Researcher: The target is a copper chaperone/mercuric ion binding protein from Actinomycetota. Its site combines a cysteine-bearing stretch with an acidic helix and the loop after it.

The target sequence: MTTTTCSVPEVSCETCKNAIEGAVGQVAGVAAVEVDVPAKTVTVRHDDRVGPDQLVEVIEDQGYDVAGHR

The starting minibinder, 76 residues long: SEEVRSFVHDKMDAIYEKYMREAVENGDLDAEEVWEKMREEFEEEIPEEYREHKEKHEKRLRKRLERAIRKLRRLQ

Folding the sequences together gives this model.
Amino acid sequence: MTTTTCSVPEVSCETCKNAIEGAVGQVAGVAAVEVDVPAKTVTVRHDDRVGPDQLVEVIEDQGYDVAGHR
Amino acid sequence: SEEVRSFVHDKMDAIYEKYMREAVENGDLDAEEVWEKMREEFEEEIPEEYREHKEKHEKRLRKRLERAIRKLRRLQ
Repeated sequence: MTTTTCSVPEVSCETCKNAIEGAVGQVAGVAAVEVDVPAKTVTVRHDDRVGPDQLVEVIEDQGYDVAGHR
Repeated sequence: SEEVRSFVHDKMDAIYEKYMREAVENGDLDAEEVWEKMREEFEEEIPEEYREHKEKHEKRLRKRLERAIRKLRRLQ
């Protein structure tokens, strides 16, 4: 299991959090997703089927820019 | 307030889904045309006093629309 944390400065509310968690949580290989609205981060625990670029794409498909990941 | 933000977002999301569904059904996948229809209805339905919430959410929905249309056009 690997943890990827994405910086998503535009996340600002519970509706934003729900959209991102719903989309990311459906990705095969994702075990957990947590959006921290005050910190503007999306933390994803996943296996090696999931790449960081895939997570960025899923978040961006919801209309949010991803500033980076680690 | 969170209640105002949720109201604005929910109404705008419903409008988004309406025009996206129409675009898919008609096969008219022109992102600019679909966006202008959405934007006109956002202007009609969201009170001016909530303009700041509207504008923030518009930026997100425009990006979501453009990505969705790009993907749908690849399937054709």

Modeller: The binder's third helix lays basic side chains along target E57 to D65, while its first helix meets target C13. All structures and outcomes here are computed predictions, untested by experiment.

Researcher: The first mutant is R5->N + S6->D. Binder R5 rests against target C13, and S6 grazes target T15. What happens?

Modeller: It is predicted to improve binding and becomes the parent sequence, the baseline for further changes. Both new residues touch target C13. N5 hydrogen-bonds to target S12, and D6 to target T15 and the E14 and T15 backbone. Binder H9 gains target C13 and C16, though binder R60 loses its hydrogen bonds. Aspartate plausibly suits the exposed amides at a helix start, but neither change is isolated.

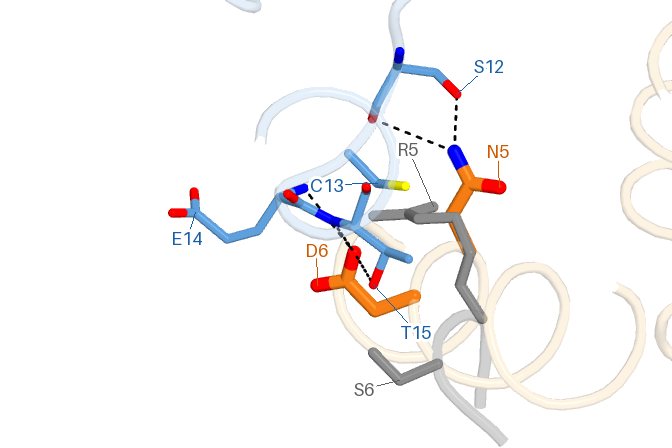
R5->N + S6->D beside target S12, C13, E14 and T15, with old side chains gray, new ones orange and target residues blue. Each close-up shows one of several predicted models, with close polar atoms joined by dashes; only those that persist from model to model count as bonds in the text.

Researcher: What about K59->R, in helix 3, where the lysine has no lasting target contact?

Modeller: The predicted effect is neutral, so the parent sequence stays. Arginine finds no partner either.

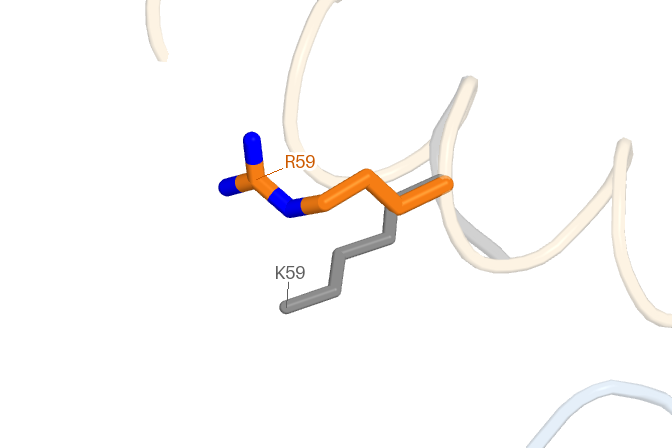
K59->R, with no target residue near enough to draw.

Researcher: And F7->W + R74->A, in helices 1 and 3? Neither old residue engages the target.

Modeller: This mutant ranks better and is carried forward. Both positions stay uninvolved, while binder H9 gains a hydrogen bond to target Y64 and N5 loses its bond to the target S12 backbone. The benefit may be indirect.

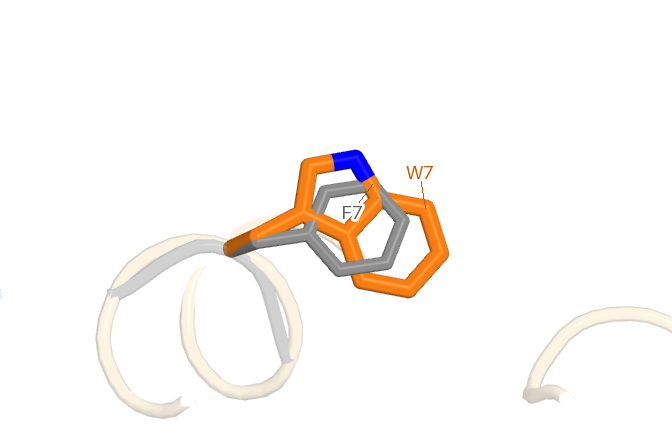
F7->W, with no target residue close by.

Researcher: Binder R60 lies against target G63 and Y64. What does R60->M do?

Modeller: It is expected to reduce affinity, so R60 stays. Methionine keeps that packing, but hydrogen bonds shift elsewhere, with binder N5 and H9 losing theirs to target S12 and Y64. Arginine's charged, polar tip may better suit this acidic surface.

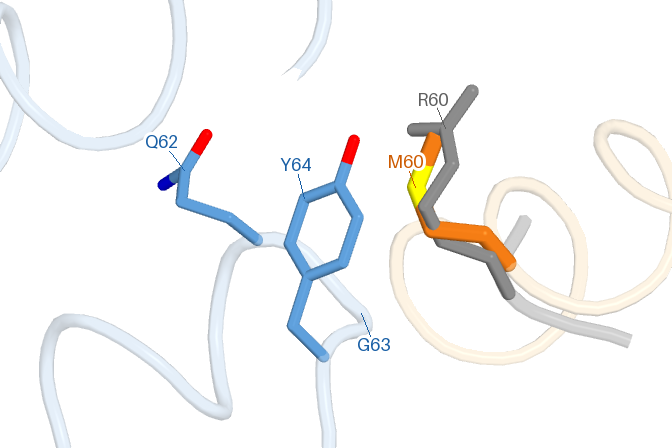
R60->M beside target Q62, G63 and Y64.

Researcher: How about E2->D + N5->F? Binder E2 grazes target C13, while N5 touches it and bonds to target S12.

Modeller: The predicted effect is negative, and both are dropped. Neither new residue holds a contact, and binder D6 loses part of its grip. Phenylalanine cannot supply asparagine's side-chain hydrogen bond, which probably contributes.

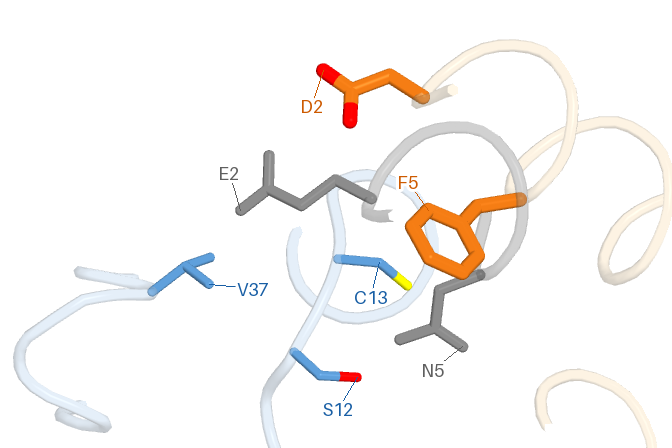
E2->D + N5->F near target S12, C13 and V37.

Researcher: In helix 1, V4 has no regular partner and D10 only brushes target T15. What of V4->A + D10->G?

Modeller: The pair is predicted to stabilize the complex and joins the parent sequence. Neither new residue engages the target, and binder H9 loses its bond to target Y64, so the contacts leave the gain unexplained.

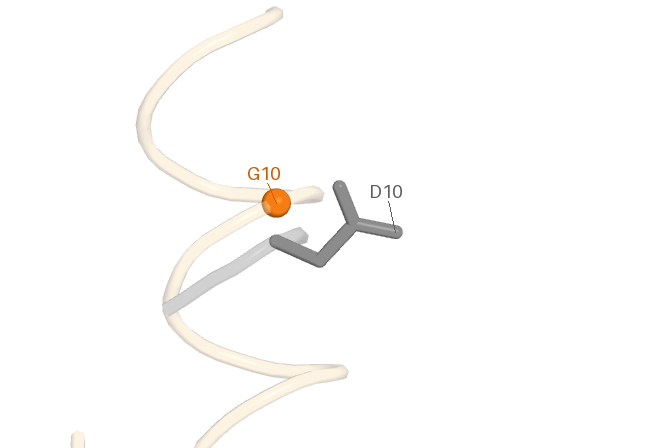
D10->G, with no target residue within drawing range.

Researcher: And K56->N + R64->Y, in helix 3? K56 hydrogen-bonds to target S12, and R64 leans on target Q62.

Modeller: It ranks far worse and is discarded. The binder's new Y64 lies against target D61 and Q62, but N56 has no partner, and binder N5 and D6 lose contacts. The missing bonds or the reduced positive charge could be responsible.

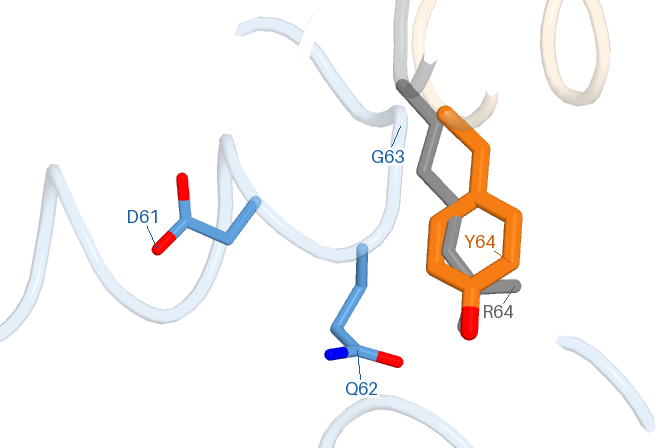
R64->Y beside target D61, Q62 and G63.

Researcher: What about N5->G + R60->K? Binder N5 meets target S12 and C13, and R60 meets target G63 and Y64.

Modeller: This is predicted to impair binding severely, so neither is kept. G5 loses those contacts, K60 retains only target Y64, and binder H9 leaves target C16. Lysine may not replace arginine's shape, though the glycine could also explain the loss.

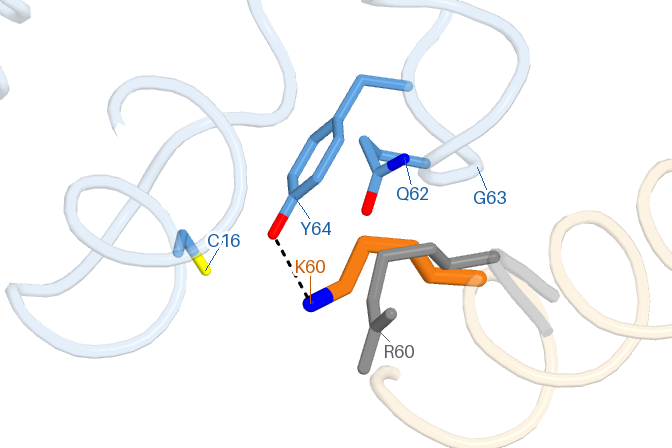
R60->K with target C16, Q62, G63 and Y64.

Researcher: Binder R64 sits against target Q62. How does R64->K fare?

Modeller: It is expected to enhance affinity and enters the parent sequence. Lysine keeps the same charge and partner, so the contacts do not reveal why.

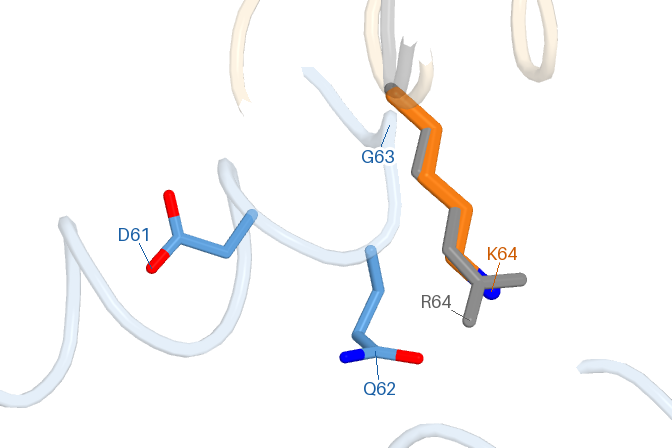
R64->K beside target D61, Q62 and G63.

Researcher: And N5->W + R67->I? Binder N5 meets target S12 and C13. R67, in helix 3, presses against target E60 and D61, salt-bridging both and hydrogen-bonding to the E60 backbone.

Modeller: The predicted effect is strongly negative, and the parent sequence stands. The binder cannot be placed reliably, so its contacts are unknown. Tryptophan may be too bulky, and isoleucine cannot form salt bridges.

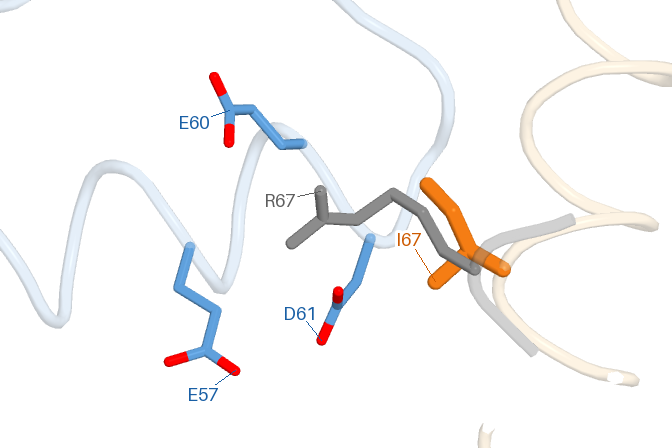
R67->I with target E57, E60 and D61.

Researcher: What of R60->A + R67->I? These arginines contact target G63 and Y64, and target E60 and D61, respectively.

Modeller: The mutant ranks far worse and is set aside. Again its placement is uncertain. Stripping positive charge from helix 3 plausibly spoils its match to the acidic surface.

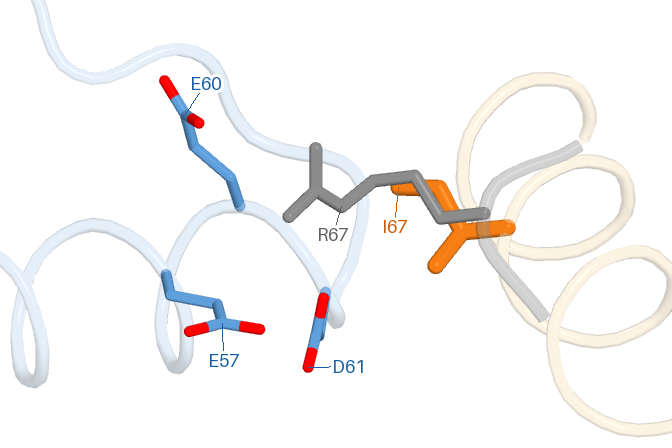
R67->I near target E57, E60 and D61.

Researcher: How about D6->A + R67->N? Binder D6 holds target C13, E14 and T15, while R67 pairs with target E60 and D61.

Modeller: These changes are predicted to destabilize the complex greatly and are dropped. A6 merely brushes target T15, and N67 keeps the backbone bond to target E60 without the salt bridges. Losses at either patch could matter.

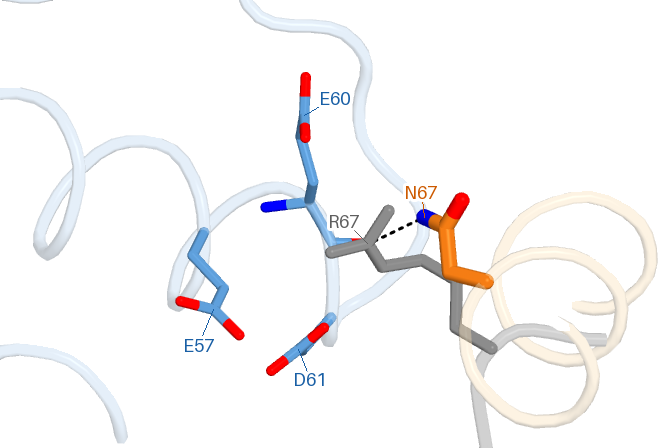
R67->N beside target E57, E60 and D61.

Researcher: Starting from those same contacts, what does D6->Y + R67->H do?

Modeller: It is expected to reduce affinity sharply, leaving the parent sequence unchanged. Y6 skims target T15, H67 only rests on target E60, and binder N5 and H9 leave target C13. Rings seem poor substitutes for this pair of charged residues.

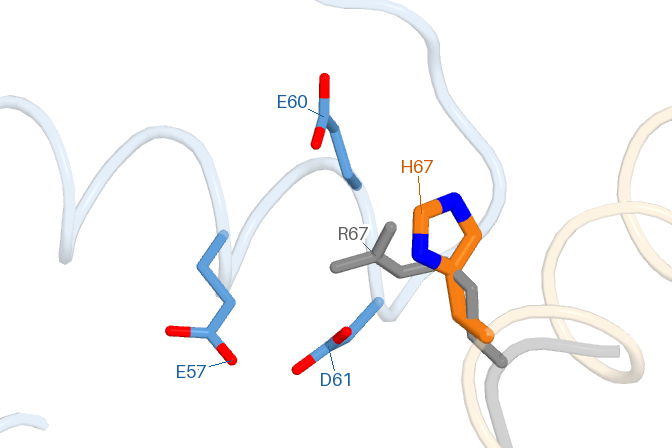
R67->H beside target E57, E60 and D61.

Researcher: What does R60->M do in the current parent sequence, where binder R60 still lies against target G63 and Y64?

Modeller: Here it is predicted to impair binding greatly, so arginine stays. Methionine again keeps both partners, but binder N5 leaves target C13 and binder H9 leaves target C16. As before, helix 1 loses contacts, suggesting that R60 helps position the binder across both patches.

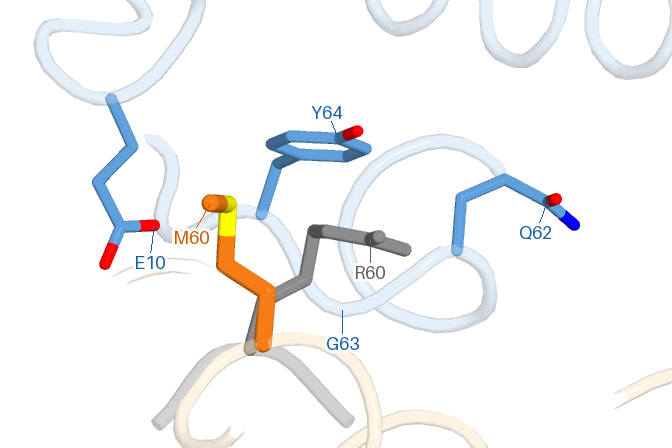
R60->M with target E10, Q62, G63 and Y64.

Researcher: And D6->N + K71->I? Binder D6 holds target C13 to T15, and K71, in helix 3, salt-bridges target E57 and D61.

Modeller: It ranks far worse and is not retained. N6 preserves aspartate's contacts, whereas I71 only grazes target D61. That points toward the lost salt bridges, although the charge at binder position 6 may count too.

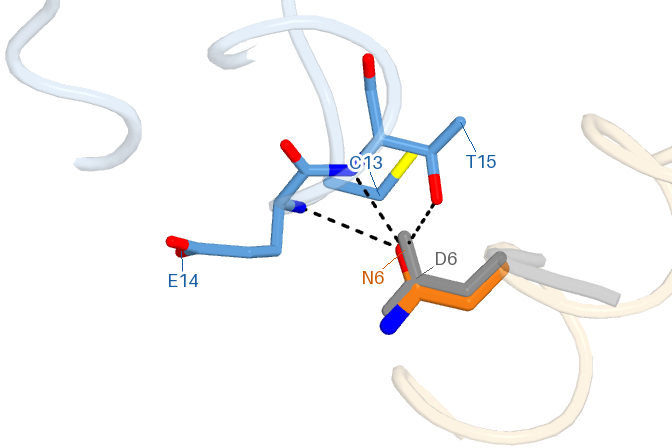
D6->N beside target C13, E14 and T15.

Researcher: What about E2->G + K59->R? Binder E2 now has no lasting partner, and K59 just brushes target E10.

Modeller: The predicted effect is positive, and both changes are kept. Neither new residue holds a target contact, so the interface offers no direct explanation. Since K59->R alone is neutral in an earlier parent sequence, removing a negative charge near target E14 may be what helps, but that remains an inference.

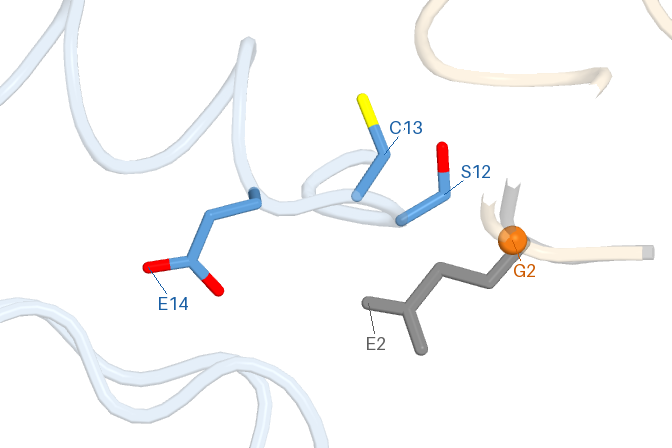
E2->G near target S12, C13 and E14.

Researcher: Which design ranks best overall?

Modeller: That last mutant, which ranks far better than the start and has a confidently predicted interface. It carries E2->G + V4->A + R5->N + S6->D + F7->W + D10->G + K59->R + R64->K + R74->A.

Its sequence: SGEANDWVHGKMDAIYEKYMREAVENGDLDAEEVWEKMREEFEEEIPEEYREHKEKHERRLRKKLERAIRKLRALQ

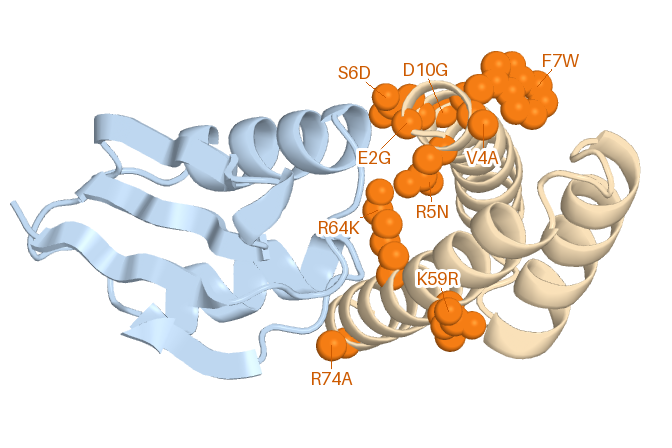
The whole final complex, with the target pale blue, the binder pale orange and side chains that differ from the start as orange spheres.

Researcher: What does this target want from a binder?

Modeller: The predictions favor two complementary patches. On binder helix 1, they favor short polar side chains: N5 hydrogen-bonds to target S12, D6 to target E14 and T15, and H9 nestles against target C13, T15 and C16.

On helix 3, they favor long basic side chains. Binder R60 lies against target G63 and Y64, and K64, preferred there over arginine, against target Q62. Salt bridges join binder K63 to target E10 and D65, binder R67 to target E60 and D61, and binder K71 to target E57 and D61.

They disfavor methionine at binder position 60. Mutants with aromatics or glycine at 5, replacements for D6, or no positive charge at 67 or 71 also rank worse, though those all come from paired changes, leaving each position's share uncertain.